Designing a minibinder against the acetylase RimI

This site on the ribosomal protein S18 acetylase RimI, from Flavobacteriales, posed a problem of mixed chemistry. Aromatic rings, which favor burial, lay among charged and polar groups, which need partners once water is displaced. A 79-residue minibinder had to accommodate both. All structures and binding outcomes here were computed, and none was measured.

Target sequence: MSKIEIRKATVSDLESLQIIGKQTFTETFTAVNTPENLSNYIAQSFNAKQITKELTNPESSFYLAILDAKIIGYLKINFGKAQTELMHENAMEIHRIYVLQEYHGKKVGQLFVDHVLEIAQQNQVEYIWLGVWEENYRALGFYTKNGFVAFDKHVFTLGDDIQTDLLLKLQIKK

Starting binder: EMTDEEYRAGLRILRQIGYAMARTYRRLVREGLLDAEGKARLKRIFAETLMSYAAKNYPEINPADFASALNFDDDDDFQ

This is the structural model for those sequences.
């Protein structure tokens, strides 16, 4: 019986977070023959000091997805001043969701969002929010299905190229 | 040391570059200009270029915060 479990990470999970963070990140880039200076930058970005700072911040939390004792993904959420945009202080941000490519299509993301909803209700937050690129059609479809609606945007222009980050939210308190 | 405002501003720049790369890649694919080897090679070149730029100009910004902008295939369920 294969059952995916979601649990909160603690400082004792530091090494595991370094490993899953680097692995999911590397898969995203399909890195082959990566130059040494780039490899060093990636390794330093998941160093113990950085992750410990995030793990010990009371306004951030990491969660792990586990299948058969294997960590297969992670979630980071932010509250208060740890949120990456100016939001209601009692809102909750979905900051990072990463799942190993081998485990895509197994609804791990849905399990993370279900868990996020549980946390949001338990903490009586105003709303859950996230940013998503307007052309990330898979993510937009997924969050729309889960009741998220667009409520703001950031428009960025590079020459004639216009890019929009949509801000989506799911209202909790009415 | 980087302020929260400086971090957000740099992050938006890095995301913009990533989105432009992803949009360009998708256009080349849509126009039939890349075979399988060309697709893999261009994704690698774009990823290396963005990360090298970030490492040089924004070394304090965590690449986990902008790597998802390289959404080349629209095939991950949620990053």
């Amino acid at each position: 019986m294969s059952k995916i479990e979601i649990r909160k990470a603690t400082v004792s999970d530091l090494e595991s977070l370094q490993i899953i963070g680097k692995q999911t990140f590397t898969e995203t880039f399909t890195a082959v023959n990566t130059p040494e200076n780039l490899s060093n930058y990636i390794a330093q970005s998941f160093n113990a000091k950085q992750i410990t700072k995030e793990l010990t911040n009371p306004e951030s939390s990491f969660y792990l997805a586990i299948l058969d004792a294997k960590i297969i993904g992670y979630l980071k959420i932010n509250f208060g001043k740890a949120q990456t945009e100016l939001m209601h202080e009692n809102a909750m941000e979905i900051h990072r969701i990463y799942v190993l490519q081998e485990y895509h299509g197994k609804k791990v993301g849905q399990l993370f969002v279900d868990h996020v909803l549980e946390i949001a209700q338990q903490n009586q937050v105003e709303y859950i929010w996230l940013g998503v690129w307007e052309e990330n059609y898979r993510a937009l479809g997924f969050y729309t299905k889960n009741g998220f609606v667009a409520f703001d945007k950031h428009v960025f222009t590079l020459g004639d190229d216009i890019q929009t980050d949509l801000l989506l939210k799911l209202q909790i308190k009415k | 040391e980087m302020t929260d405002e400086e971090y957000r501003a740099g992050l938006r720049i890095l995301r913009q570059i990533g989105y432009a790369m992803a949009r360009t890649y998708r256009r080349l694919v849509r126009e039939g200009l890349l075979d399988a080897e060309g697709k893999a090679r261009l994704k690698r070149i774009f990823a290396e270029t963005l990360m090298s730029y970030a490492a040089k100009n924004y070394p304090e910004i965590n690449p986990a915060d902008f790597a998802s902008a390289l959404n080349f295939d629209d095939d991950d369920d949620f990053q």

Each candidate was made from, and compared with, the baseline, meaning the best design up to that point. Edited residues always belonged to the binder.

1. The first candidate had isoleucine in place of Arg44, which lacked a steady target contact, and alanine in place of Asp74, a loop residue hydrogen-bonded to the backbone of target Tyr137 and Arg138. The predicted verdict was severe impairment, with no reliable bound arrangement. Losing the aspartate's bonds may have freed the binder's tail, though either edit could have been responsible.

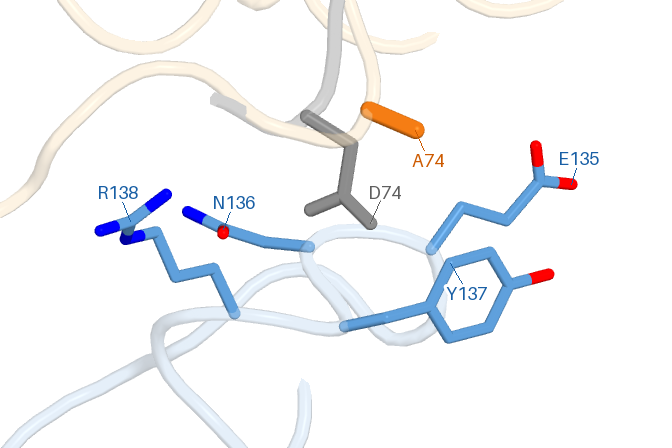
Alanine in place of Asp74 near target Tyr137 and Arg138, with the old side chain gray, the new one orange and target residues blue. These views use one predicted model apiece and draw its polar contacts as dashes; a bond that most other predictions lack is treated as absent in the text.

2. Leucine went in place of Arg26, which lay in helix 1 against target Trp133 and hydrogen-bonded to the Glu135 backbone. The edit compromised predicted affinity. Leucine still touched Trp133 but could not make the bond, and binder Asn71 and Asp74 also lost contacts, suggesting that arginine's polar tip mattered.

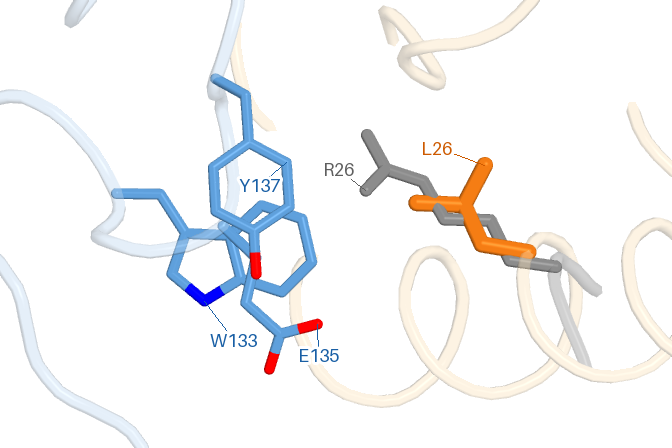
Leucine in place of Arg26, near target Trp133, Glu135 and Tyr137.

3. This candidate had aspartate in place of Asn62, a loop residue bonded to the backbone of target Ser45, and valine in place of Ala64, in helix 3 against target Phe46, Arg96 and Tyr98. What the prediction showed was tighter binding, and both edits entered the baseline. Asp62 bonded to Ser45 and formed a salt bridge with Arg96, while Val64 touched target Phe25, Phe46 and Arg96. Charge pairing, fuller nonpolar packing or both may have helped.

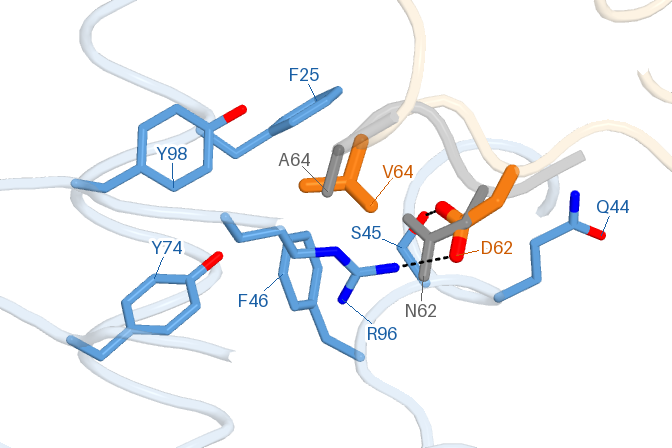
Aspartate in place of Asn62 and valine in place of Ala64, near target Phe25, Ser45, Phe46 and Arg96.

4. Isoleucine went in place of Tyr19 in helix 1, and arginine in place of Ser68 in helix 3. The tyrosine had rested on target Trp133 and Gln163 and hydrogen-bonded to Asp165, while the serine grazed target Tyr98. Binding, as modelled, would probably have been badly compromised, and no dependable pose emerged. Losing the ring and hydroxyl was a plausible cause, as was crowding by arginine.

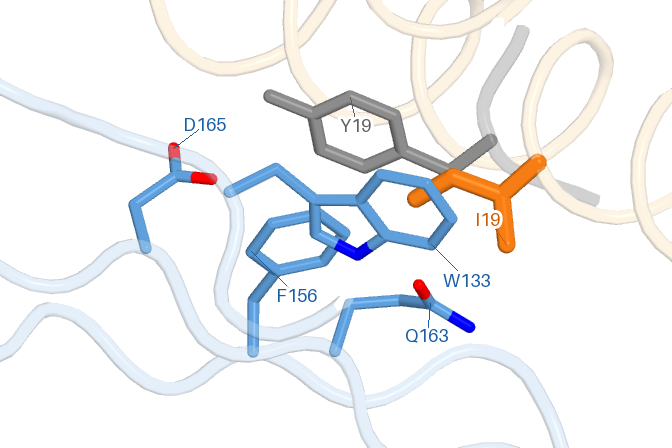
Isoleucine in place of Tyr19, near target Trp133, Gln163 and Asp165.

5. Next came tyrosine in place of Arg15, a helix 1 residue that only brushed target Asp165. The computed verdict was a large impairment, and the binder could not be placed with confidence. So faint an original contact did not explain the result.

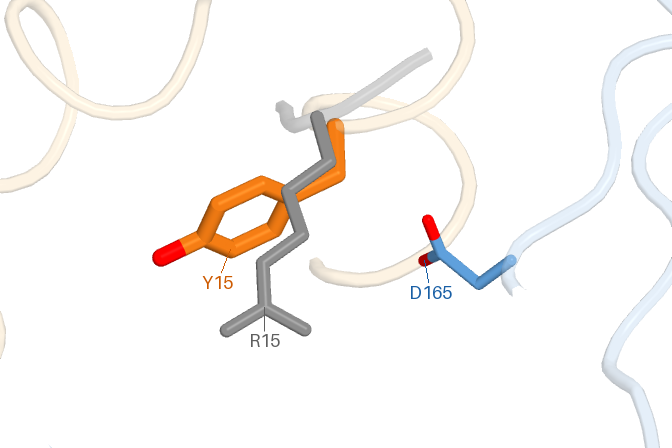
Tyrosine in place of Arg15, overlaid on the baseline pose near target Asp165.

6. This candidate put phenylalanine in place of Arg12, which reached from helix 1 to target His154 and Phe156, and threonine in place of Met51, in helix 2 against target Phe25, Phe29 and Leu38. The pair sharply reduced predicted affinity and left no credible complex. Phenylalanine could not supply arginine's hydrogen bond to His154, and threonine was perhaps too short and polar for the oily patch.

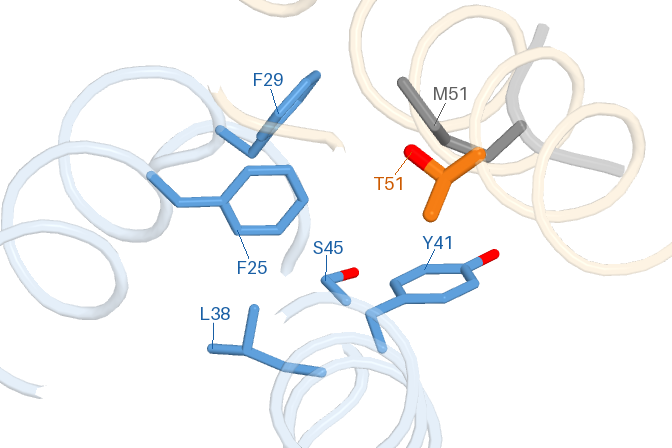
Threonine in place of Met51, near target Phe25, Phe29 and Leu38.

7. Valine went in place of Ala47, which sat in helix 2 against target Phe29. What the calculation showed was much looser binding, without a trustworthy pose. Valine branches right beside the backbone, which may have strained the helix or crowded the ring.

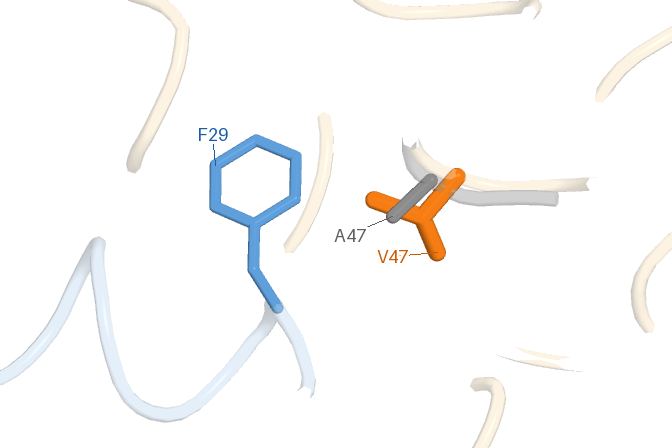
Valine in place of Ala47, overlaid on the baseline pose near target Phe29.

8. Leucine in place of Arg26 returned, now on a baseline where the arginine only bonded to the backbone of target Glu135. Binding was expected to be greatly compromised. Leucine touched target Trp133 and binder Arg23 gained hydrogen bonds, but binder Asp62 parted from target Ser45. Again, nonpolar contact seemed a poor substitute for arginine's bond.

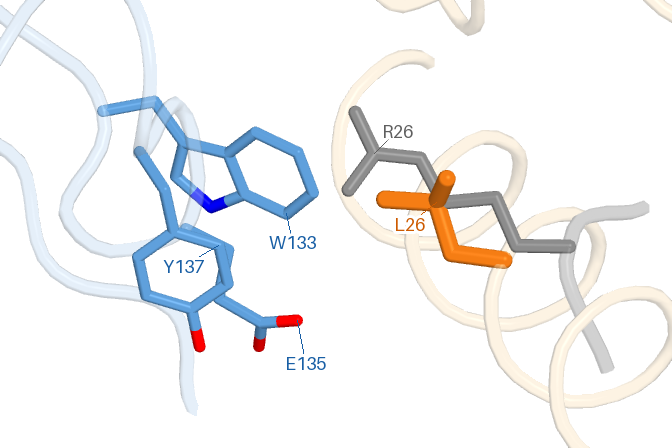
Leucine in place of Arg26, beside target Trp133 and Glu135.

9. Threonine went in place of that same Arg26, with glutamate in place of Val64, which had nestled against target Phe25, Phe46 and Arg96. The predicted verdict was heavy impairment, with no convincing placement. Burying a charge among aromatic rings may have been costly despite the nearby Arg96, but losing Arg26 could also have accounted for it.

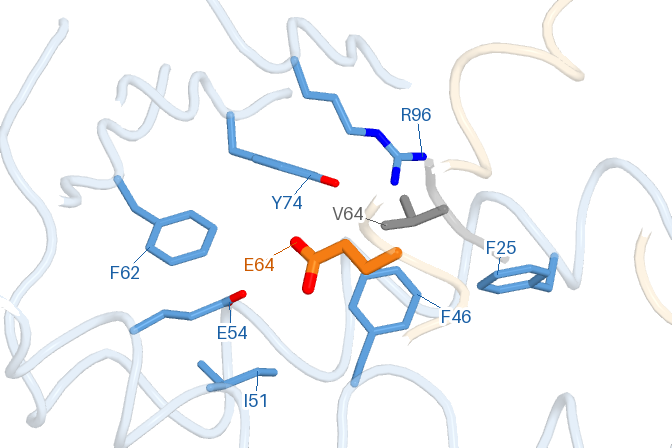
Glutamate in place of Val64, near target Phe25, Phe46 and Arg96.

10. This candidate had leucine in place of Ala40, a helix 2 residue without a steady target partner, and leucine in place of Asp62, which had engaged target Ser45 and Arg96. The edits boosted predicted affinity and were both carried forward. Leu40 met target Ala31, Leu62 met target Gln50, and binder Arg8 gained bonds to the target backbone. Added packing may have outweighed the lost salt bridge, as such bridges often contribute little when exposed to water.

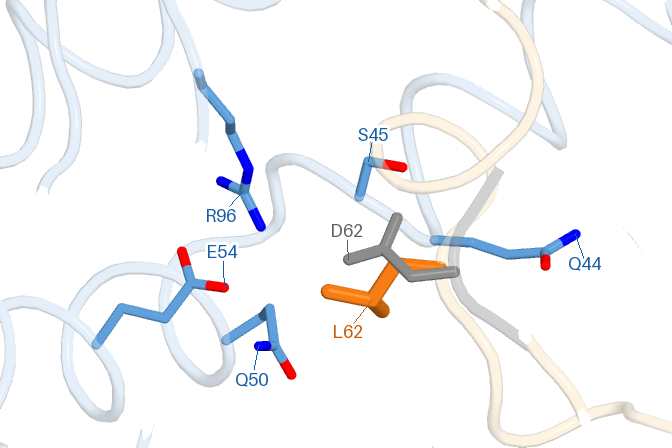
Leucine in place of Asp62, near target Ser45, Gln50 and Arg96.

11. Valine went in place of Ile61, a loop residue that skimmed target Gln44. What the prediction showed was essentially steady binding, so the baseline stayed. Valine made no lasting target contact, suggesting a peripheral position.

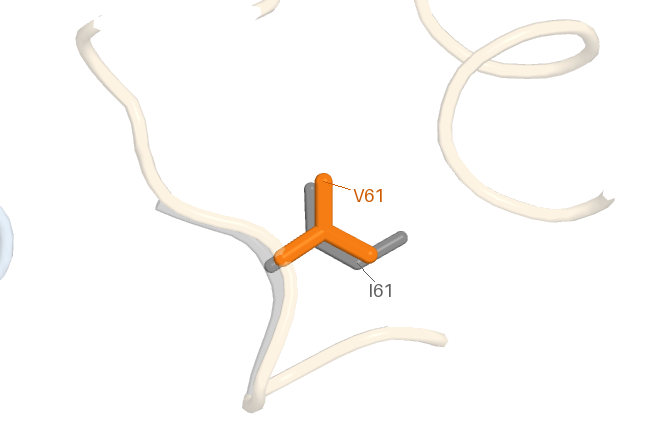
Valine in place of Ile61, with no target residue close enough to show.

12. Alanine went back in place of Val64, which had leaned on target Ser45, Phe46 and Arg96. Modelled binding was compromised. Alanine kept a backbone hydrogen bond to Ser45 but packed only against Phe46, so valine's extra methyl groups probably filled useful space.

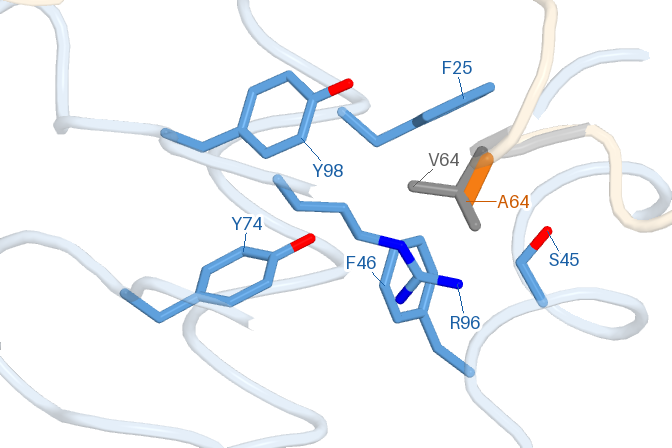
Alanine in place of Val64, near target Ser45, Phe46 and Arg96.

13. Aspartate went back in place of Leu62, which had rested against target Gln50. The computed verdict was severe impairment, with no reliable pose. Leu40 alone therefore seemed unable to deliver the gain of candidate 10. Aspartate had been acceptable alongside Ala40, and the contacts did not explain this dependence on context.

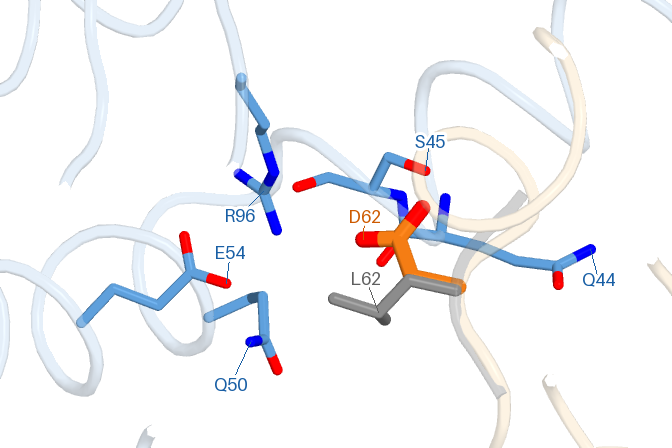
Aspartate in place of Leu62, overlaid on the baseline pose near target Gln50, Glu54 and Arg96.

14. Helix 2 received glutamine in place of Arg44, which had touched target Val32 and bonded to the Ala31 backbone, and leucine in place of Met51, by then against target Tyr41. The edits left predicted affinity about the same and were not kept. Gln44 retained only the Val32 contact, while Leu51 reached target Phe29 as well as Tyr41. Gains and losses may have cancelled.

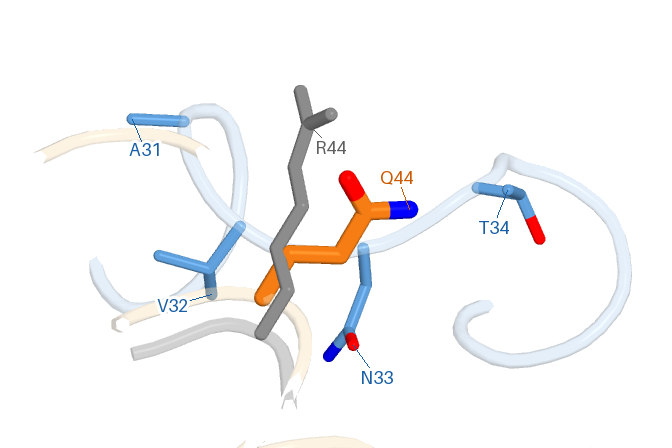
Glutamine in place of Arg44, near target Ala31 and Val32.

15. Methionine went in place of Ala47, which now touched target Val32. What the calculation showed was tighter binding, and this candidate became the baseline. Met47 spanned target Phe29, Val32, Asn33 and Tyr41. Its flexible, unbranched chain probably suited the helix and reached surfaces that valine could not, although the two were tried on different baselines.

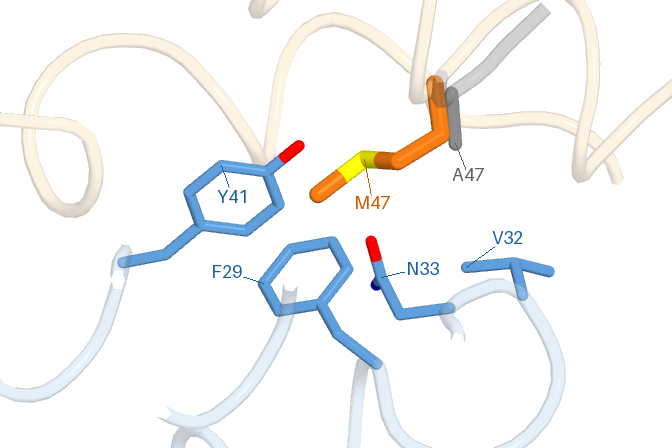
Methionine in place of Ala47, near target Phe29, Val32, Asn33 and Tyr41.

16. This candidate had glutamine in place of Arg26, which had engaged target Trp133 and Glu135, and valine in place of Leu62, the partner of target Gln50. Binding was expected to be compromised. Gln26 scarcely reached either residue, Val62 touched target Ser45 and Gln50, and binder Met47 lost some packing. Glutamine's shorter reach was a plausible cause, but the edits were not separated.

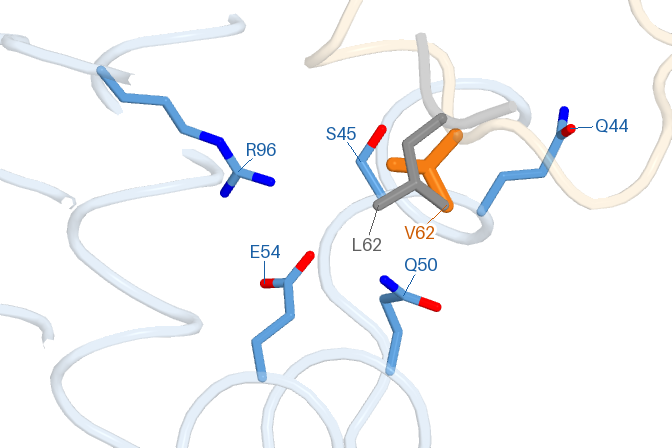
Valine in place of Leu62, near target Ser45 and Gln50.

17. Methionine went in place of Gln16, in helix 1 against target Phe156, and tyrosine in place of Val64, against target Ser45, Phe46 and Arg96. The predicted verdict was a large impairment. Yet Met16 added target Gln163 and Asp165, while Tyr64 added target Phe25, Tyr98 and a hydrogen bond to Tyr74. These contacts did not explain the decline, though strain around the bulky ring was possible.

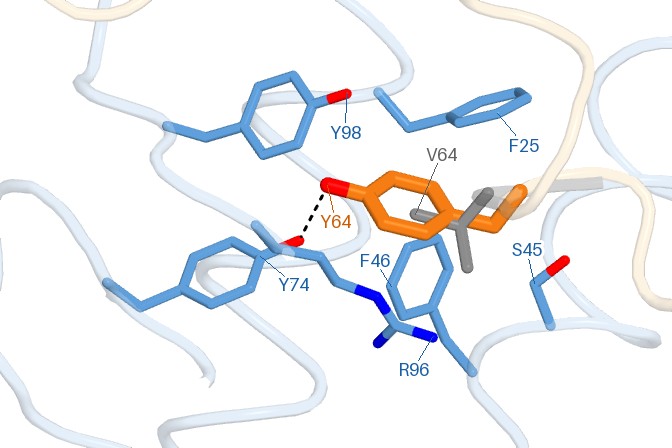
Tyrosine in place of Val64, near target Phe25, Phe46, Tyr74 and Tyr98.

The best design overall was candidate 15, carrying Leu40, Met47, Leu62 and Val64. It was predicted to bind far better than the start, through a confidently modelled interface.

Final binder: EMTDEEYRAGLRILRQIGYAMARTYRRLVREGLLDAEGKLRLKRIFMETLMSYAAKNYPEILPVDFASALNFDDDDDFQ

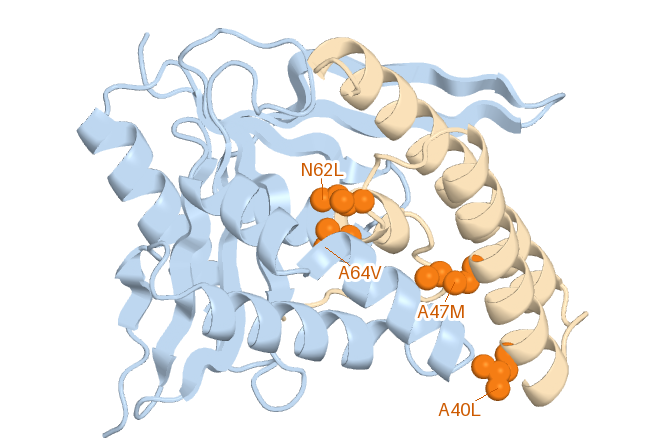
The final complex, with the target pale blue, the binder pale orange and side chains that differ from the start as orange spheres.

The predictions favored nonpolar side chains of particular shapes: flexible methionine at binder position 47 against target Phe29 and Tyr41, compact valine at 64 against target Phe46, and leucine at 62 against target Gln50, paired with leucine at 40. They also favored keeping binder Arg26, long and polar enough to bond to the target's Glu135 backbone.

Binder Arg12, Tyr19 and Asp74 appeared worth preserving for their polar bonds, although each was edited only as part of a pair. Binder Arg23 paired with target acids, Asp65 with target Arg96, and Phe78 with target Ile97 and Phe142, but none was tested. Disfavored choices included leucine at 26, valine at 47, tyrosine at 15, alanine at 64 and aspartate at 62 alongside Leu40, with less direct evidence against glutamate or tyrosine at 64. Extra contacts alone did not ensure better predicted binding.